Target, a tail assembly chaperone from Leucobacter: MTETTRTKSAKKPADHKPANTATVKVKYAGAEFEVPVGAASSARLLRLLEKNAIAAAIERLIGDDGYDRLLDAIEDGFGTDDMEKVAEFLGKALEAAGAKN

Starting binder, an antibody Fv: VH: EVQLVESGGGVVQPGGSLRLSCAASGFTFIVTNMHWVRQAPGKGLEWVSVIKWFEGKKYYADSVKGRFSISRDDSKNSLYLQMNSLRTEDTALYYCAKVDLYQPEDSPELHAYLGVWGQGTTVTVSS VL: QSVLTQPPSASGTPGQRVTISCSGSSSNIRRLGINWYQQLPGTAPKLLIYSNNERASGVPDRFSGSKSGTSASLAISGLQSEDEADYYCAADENGKSVVFGGGTKLTVL

Predicted complex (target, then binder):
Amino acid sequence: MTETTRTKSAKKPADHKPANTATVKVKYAGAEFEVPVGAASSARLLRLLEKNAIAAAIERLIGDDGYDRLLDAIEDGFGTDDMEKVAEFLGKALEAAGAKN
Amino acid sequence: EVQLVESGGGVVQPGGSLRLSCAASGFTFIVTNMHWVRQAPGKGLEWVSVIKWFEGKKYYADSVKGRFSISRDDSKNSLYLQMNSLRTEDTALYYCAKVDLYQPEDSPELHAYLGVWGQGTTVTVSS
Amino acid sequence: QSVLTQPPSASGTPGQRVTISCSGSSSNIRRLGINWYQQLPGTAPKLLIYSNNERASGVPDRFSGSKSGTSASLAISGLQSEDEADYYCAADENGKSVVFGGGTKLTVL
């Protein structure tokens, strides 16, 4: 059932978007992704990086659907879903998200 | 702003050792590939080494392989170059440099470049 | 074993257009982005052009880059005395190394 109430108590995680919901577009492997501005300052994201939790970091940046789309783009462009390509995207995305601000 | 500040240069005799440091700020160092590049007096630029952030892979120019060791400490935003068995031809100004990436429209492969350089630190190897 | 070859020197007078060539030895150079670095006397290199023809932030539009096959060119129009510097072309080889051209000393007469 699509719950359409966005009223006060819709405790579906949509409320975890911070006040700054602006995004920057990041191109990779022929596809385009929206990454939250200020993601490079996220303490939770940096903790994931320190633990080498790359997949969790990507999912936090662009969501599960975004991660699947990234993997599809990598396979389409390179013929493999190599984690080095995923890591390359992560570096590029965090650079773009933290470039100014 | 992005800043890279090298240190640790000096004068040593052939066969000696030095450790260079590069202090980084203004960017997310932990997901950034880093290079050392050197320039002998009156000469051109010579690539020395790279350390990649993913899996810590390291690559060296043939001229330094086996003698130099690149490393990083992400908790300190710092890059290092351990130089052993130094030779007079290692005399140079040593720069650290930060990789930036660009996605061209006509290829899935990114183009990389050295977007920011430090001021360099001088190494002199002489008897 | 990629090599980038540049003329050792170039010259021009103020207002002229000059070009600096950069010839690649390997077919791999076709896929790689050629970058250009300016080194003013006594300073660190600075990025001018990346990915063949993209200008770095703050670089005037009188600087332009191009690439055809394995050959690249840096063009400077409206030459000014402050353009007197060494210019290096370079390519990153799959994140495993960087090759630099030998450099071109540009003199403004």

The site combines a helical surface, including Leu49, Glu50, Ile54, Phe78 and the stretch from Met83 to Glu95, with a strand and loop running from Lys27 to Gly30. The three heavy-chain CDR loops cover it. Binder residues carry the prefix H: (heavy chain) or L: (light chain), and target residues have no prefix. Numbering is sequential along each chain. All structures and binding effects described here are predicted by computation rather than measured.

The first design changes H:Phe27 to Leu, H:Ile30 to Phe and H:Pro108 to Asp. According to the model, these replacements probably impair recognition of the target severely. In the starting binder, H:Phe27 grazes Glu95 and H:Ile30 rests against Leu49 and Glu50, both from CDR-H1, while H:Pro108 in CDR-H3 lies on Ala29, Gly77 and Phe78. A carboxylate may be poorly suited to that last, largely nonpolar patch. However, the variant cannot be placed reliably on the target, and no single replacement can be blamed.

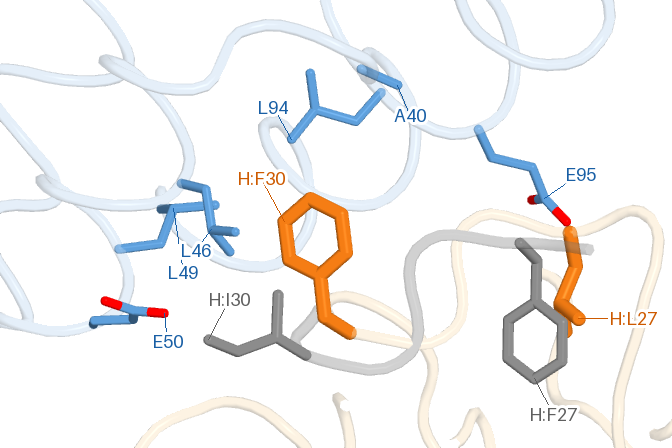
H:Ile30 to Phe and H:Phe27 to Leu, with old side chains in gray, new ones in orange, and target residues including Leu49, Glu50 and Glu95 in blue. Throughout, dashed lines are the polar contacts of just the one model drawn; the text counts only contacts that most of the models share.

If the starting binder instead receives H:Phe27 to Leu, H:Thr28 to Ser and H:Leu110 to Val, it is expected to bind much less strongly. Both CDR-H1 positions give up their marginal contacts. In CDR-H3, H:Leu110 lies against Tyr28, Glu88 and Lys92, whereas the shorter valine no longer reaches Lys92. H:Pro108 also leaves Phe78, and new packing elsewhere, on Ile54 and Glu88, does not compensate. Reach at H:110 may matter, although this design does not isolate it.

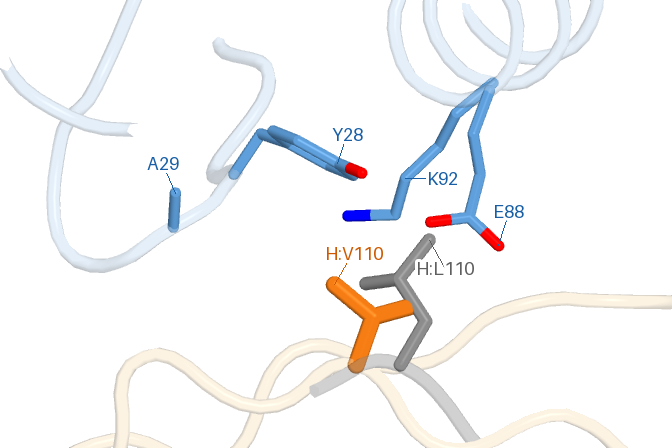
H:Leu110 to Val, shown with Tyr28, Ala29, Glu88 and Lys92.

The variant carrying only H:Phe54 to Met, in CDR-H2, is computed to bind far less strongly than the starting binder. The phenyl ring covers Met83, Glu84 and Ala87; methionine keeps Ala87 but trades the others for Ile54. Packing also shifts in CDR-H3, where H:Leu101 moves from Lys92 to Glu88 and H:Gln103 loses Tyr28. A flat, rigid ring seems to seat on this helix better than a flexible chain that is also hydrophobic.

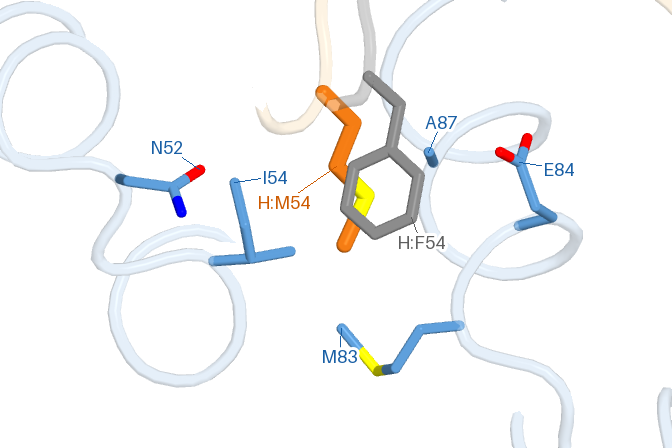
H:Phe54 to Met, shown with Ile54, Met83, Glu84 and Ala87.

H:Leu110 to Phe, compared with the starting binder, is predicted to reduce affinity. The ring meets the same partners as leucine, namely Tyr28, Glu88 and Lys92. Around it, H:Gln103 loses its packing with Lys27, H:Pro108 leaves Ala29, and H:Leu101 exchanges packing against Lys92 for a backbone hydrogen bond. The added bulk plausibly displaces the rest of the loop.

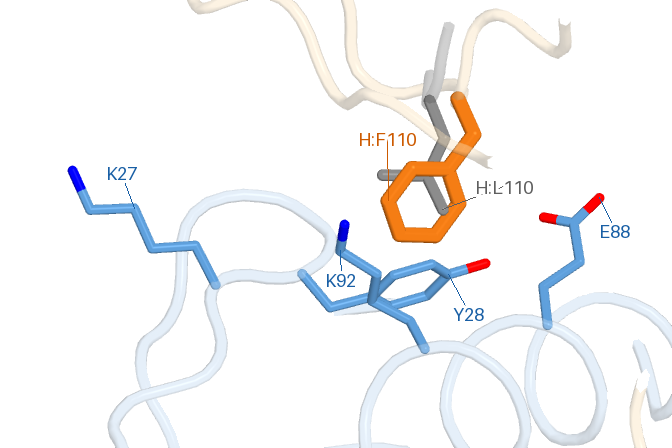
H:Leu110 to Phe beside Lys27, Tyr28, Glu88 and Lys92.

Changing H:Leu101 to Met, H:Glu105 to Asp and H:Ala112 to Tyr, all in CDR-H3, yields a binder modelled to grip the target more firmly than the starting one. Methionine retains Lys92 and extends to Glu88. Aspartate forms a salt bridge with Lys27, which the longer glutamate only brushes. Tyrosine lies against Glu88 and hydrogen-bonds to it, where alanine has no lasting contact. Any of these gains could contribute, and all three replacements are carried forward in the best design so far.

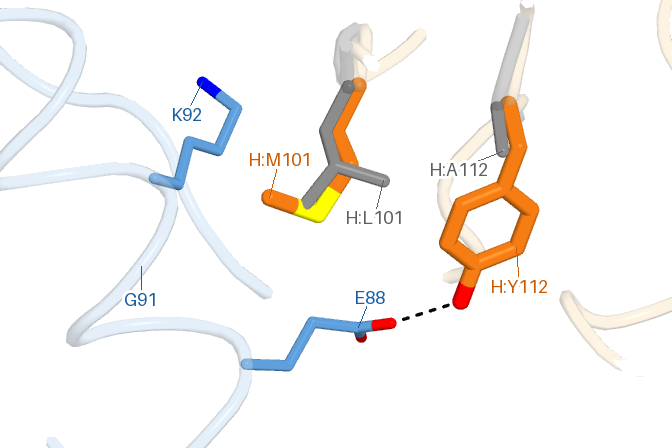
H:Leu101 to Met and H:Ala112 to Tyr beside Glu88, Gly91 and Lys92.

In the model, combining H:Glu55 to Leu, H:Tyr112 to Ala and L:Arg30 to Glu probably impairs recognition relative to this new best. The return to alanine removes both the hydrogen bond and the packing at Glu88. H:Leu55 only skims Asn52, and neither residue at L:30 engages the target steadily. Elsewhere, H:Glu109 gains a salt bridge with Lys85 and H:Pro108 loses Ala29. Removal of the tyrosine is the most direct explanation, but the other replacements may share in the effect.

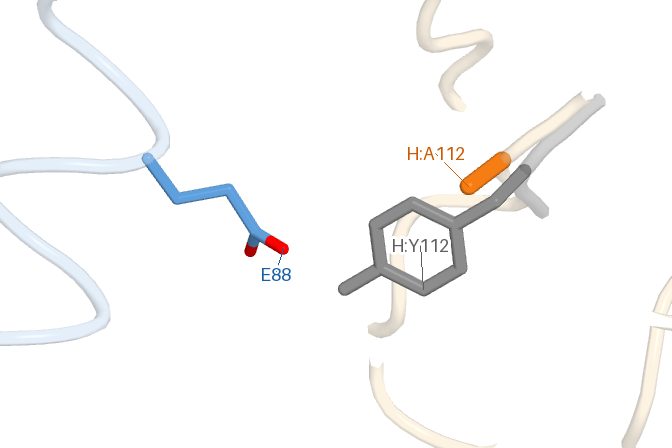
H:Tyr112 to Ala, shown with Glu88.

If the best design so far is given H:Val31 to Lys and H:Pro108 to Asn, it is expected to bind far more weakly. H:Val31, in CDR-H1, occupies a hydrophobic patch formed by Leu49, Gly91 and Leu94, and the proline sits on Ala29, Gly77 and Phe78. Burying a charge or an amide on such surfaces would cost hydration with little in return. This remains an inference, since the variant has no dependable modelled complex.

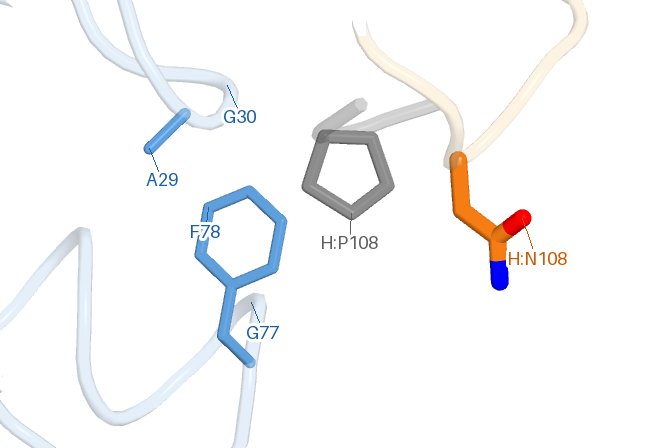
H:Pro108 to Asn near Ala29, Gly77 and Phe78, with the variant laid onto the earlier design's pose.

The variant with H:Asp100 to Ser, in CDR-H3, is computed to bind more strongly than the best design so far. Aspartate holds a negative charge close to that of Glu95, whereas the neutral serine hydrogen-bonds to it. A likely repulsion thus becomes a favorable polar contact. Nearby, H:Met101 gains packing against Gly91, and H:Gln103 gains a hydrogen bond to the Tyr28 backbone. The serine is retained.

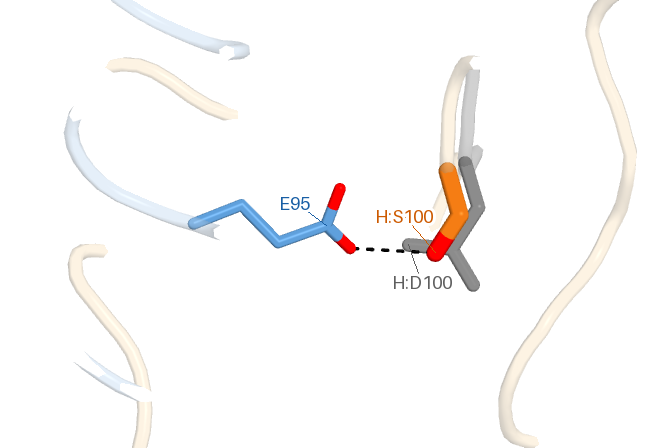
H:Asp100 to Ser, shown with Glu95.

H:Val31 to Thr, compared with the serine-bearing design, is predicted to roughly preserve affinity. Valine here contacts Leu49, Leu90, Gly91 and Leu94, while threonine keeps only Leu49 and Leu94. The bond from H:Gln103 to the Tyr28 backbone also disappears. Threonine has nearly the same branched shape as valine, which may explain why its hydroxyl is tolerated. The best design so far keeps valine.

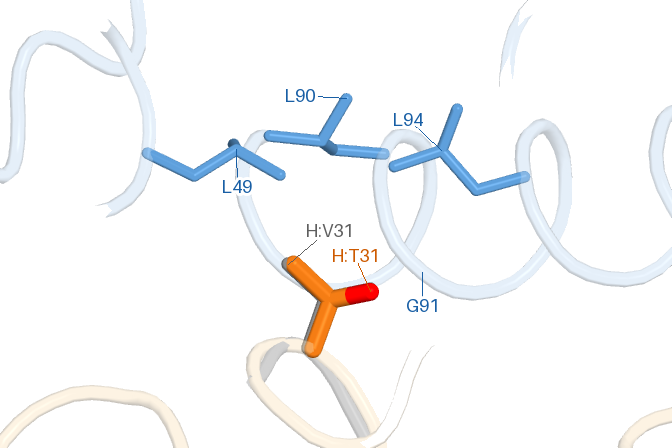
H:Val31 to Thr among Leu49, Leu90, Gly91 and Leu94.

H:Met101 to Thr yields a binder modelled to hold the target about as firmly as the best design so far. Methionine spans Glu88, Gly91 and Lys92, but threonine only grazes Lys92 and Glu95. Also lost are the salt bridge of H:Asp105, the bond from H:Gln103 to the Tyr28 backbone and the contact of H:Pro108 with Ala29. The contacts do not explain why these losses cost so little. Methionine stays.

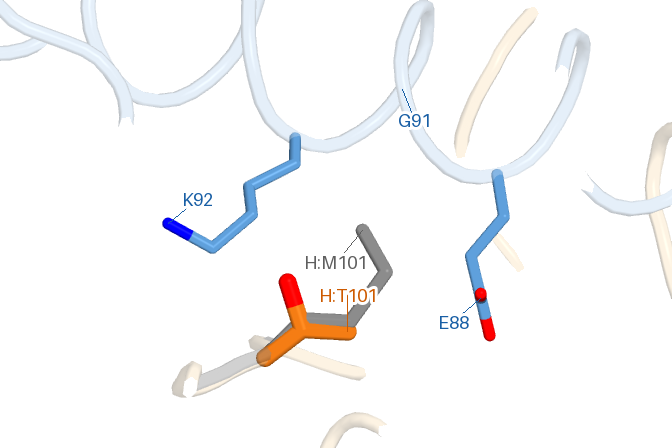
H:Met101 to Thr beside Glu88, Gly91 and Lys92.

According to the model, H:Ile30 to Val, H:Phe54 to Leu and H:Pro104 to Tyr together probably weaken recognition greatly. Valine and leucine keep the partners of their larger predecessors, while tyrosine loses the proline's faint contact with Lys27. H:Asp105 gains packing there, but the salt bridge between H:Lys57 and Glu84 breaks, and CDR-H3 loosens at Tyr28 and Ala29. Losing either the aromatic ring or the proline's backbone restraint could be responsible, and a cost at H:30 is not excluded.

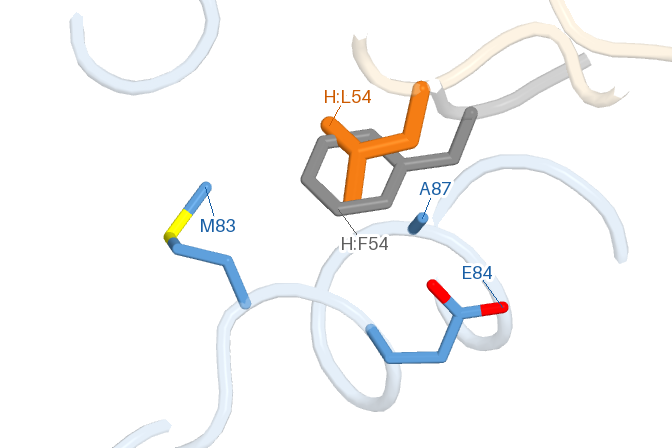
H:Phe54 to Leu, shown with Met83, Glu84 and Ala87.

With H:Ile30 to Leu, H:Phe54 to Asp and H:Pro108 to Val, the binder is expected to bind much less strongly than the best design so far. No trustworthy placement emerges, so only the original contacts can be interpreted. Aspartate would remove the ring from Met83 and Ala87 and bring a like charge toward Glu84. The other replacements remain nonpolar, but alter the shapes presented to Leu49 and to the patch around Phe78. Their separate effects are unknown.

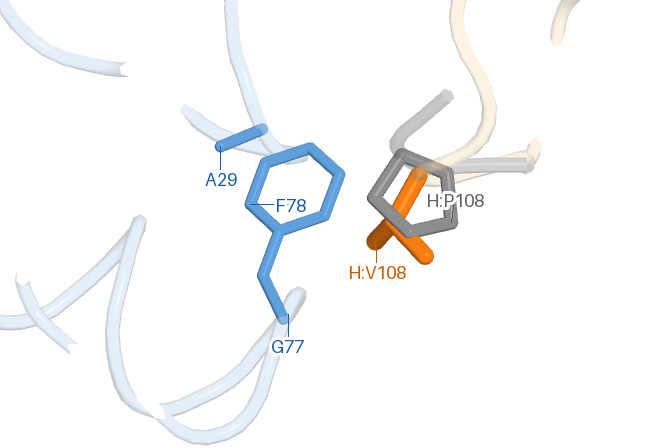
H:Pro108 to Val near Ala29, Gly77 and Phe78.

The variant combining H:Val31 to Thr with H:Leu110 to Gln is computed to bind more strongly than the best design so far. Glutamine gives up leucine's packing against Glu88, but still lies along Tyr28 and Lys92 and adds a hydrogen bond to the lysine. H:Thr31 rests on Leu49 alone, and H:Met101 leaves Gly91. Because the threonine by itself makes little difference in the same background, glutamine is the likely source of the gain. Both replacements are carried forward.

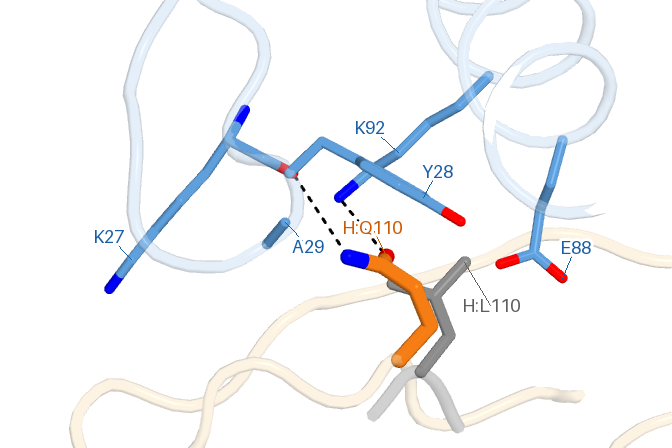
H:Leu110 to Gln, with target residues including Tyr28, Glu88 and Lys92.

H:Tyr102 to Arg with H:Gln110 to Asn, compared with that design, is predicted to reduce affinity sharply. Asparagine, one methylene shorter, hydrogen-bonds to Glu88 and abandons Tyr28 and Lys92, while H:Glu109 loses Phe78. Arginine, like tyrosine, only brushes Lys92, but brings a positive charge near it. Either replacement may contribute, although the result agrees with the earlier valine variant in suggesting that H:110 needs to reach Lys92.

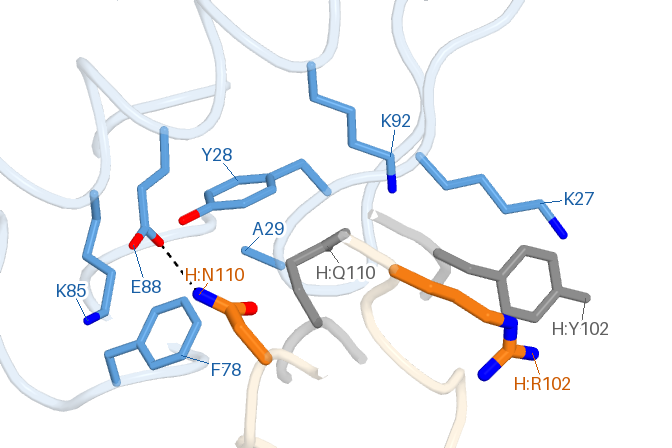
H:Gln110 to Asn and H:Tyr102 to Arg, with target residues including Tyr28, Phe78, Glu88 and Lys92.

Changing H:Ile30 to Met and H:Glu109 to Leu yields a binder whose modelled grip is about as firm as that of the best design so far. Methionine still lies against Leu49 and Glu50, and leucine against Phe78, although H:Thr28 loses a contact with Leu94. The glutamate may therefore serve mainly through its aliphatic portion, which leucine can mimic. Neither replacement is kept.

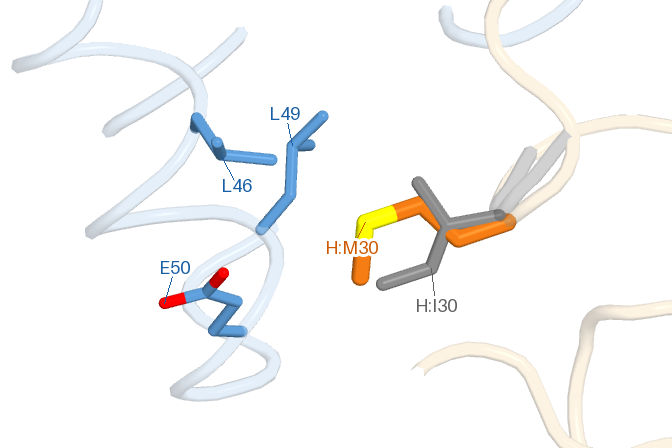
H:Ile30 to Met beside Leu46, Leu49 and Glu50.

In the model, H:Ser100 to Val with H:Asp105 to Thr probably impairs recognition severely. Valine has no hydroxyl to bond with Glu95, and threonine has no charge to pair with Lys27, so each is left in glancing contact with its partner. The result suggests that these polar links matter, without showing how the loss divides between them.

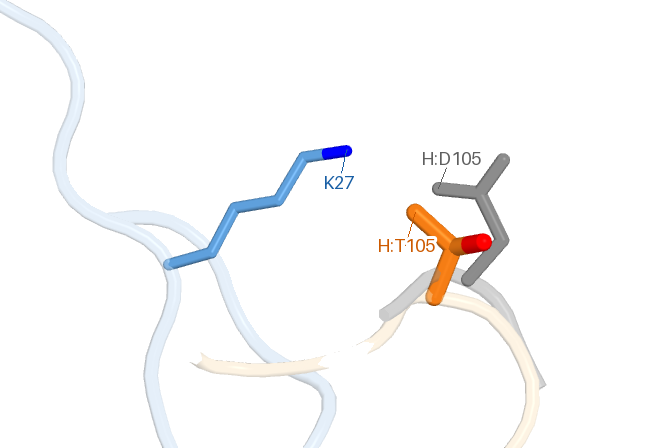
H:Asp105 to Thr, shown with Lys27.

The best design overall is the one that introduces H:Gln110: VH: EVQLVESGGGVVQPGGSLRLSCAASGFTFITTNMHWVRQAPGKGLEWVSVIKWFEGKKYYADSVKGRFSISRDDSKNSLYLQMNSLRTEDTALYYCAKVSMYQPDDSPEQHYYLGVWGQGTTVTVSS VL: QSVLTQPPSASGTPGQRVTISCSGSSSNIRRLGINWYQQLPGTAPKLLIYSNNERASGVPDRFSGSKSGTSASLAISGLQSEDEADYYCAADENGKSVVFGGGTKLTVL

It differs from the start by H:Val31 to Thr, H:Asp100 to Ser, H:Leu101 to Met, H:Glu105 to Asp, H:Leu110 to Gln and H:Ala112 to Tyr. Its interface is modelled with confidence, and it is predicted to bind far more strongly than the starting binder.

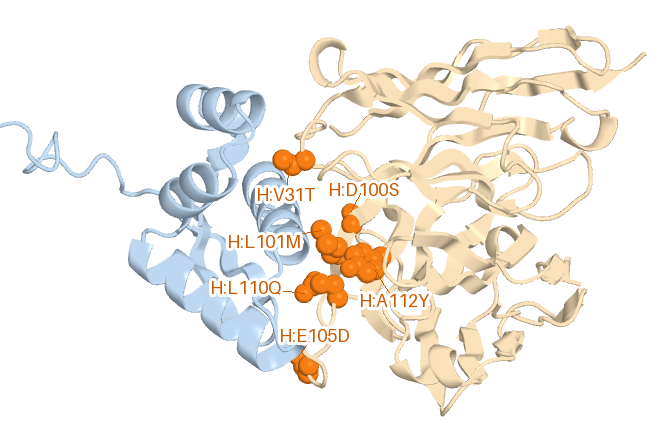
The final complex, with the target in pale blue, the binder in pale orange and side chains that differ from the start as orange spheres.

The predictions favor a binder that keeps its nonpolar packing while matching the target's charged side chains. In CDR-H2, this means aromatic H:Trp53 and H:Phe54 over the surface around Ile54 and Ala87, with H:Lys52 and H:Lys57 paired to Glu84. In CDR-H3, it means a neutral hydrogen-bond donor at H:100 joining H:Lys98 at Glu95, and a glutamine at H:110 long enough to lie on Tyr28 and bond to Lys92. H:Gln103 ties the loop to the target backbone from Tyr28 to Gly30. Aspartate at H:105, facing Lys27, and tyrosine at H:112, facing Glu88, are also favored, though tested only in combinations. Positions H:30, H:31, H:101 and H:109 accept some variation.

The predictions disfavor an acid at H:100, removal of the ring at H:54 and a bulky ring at H:110, and probably also a shortened side chain at H:110. H:Pro108 is best left on its nonpolar patch, since every design that replaces it, always alongside other changes, loses a reliable modelled fit to the target.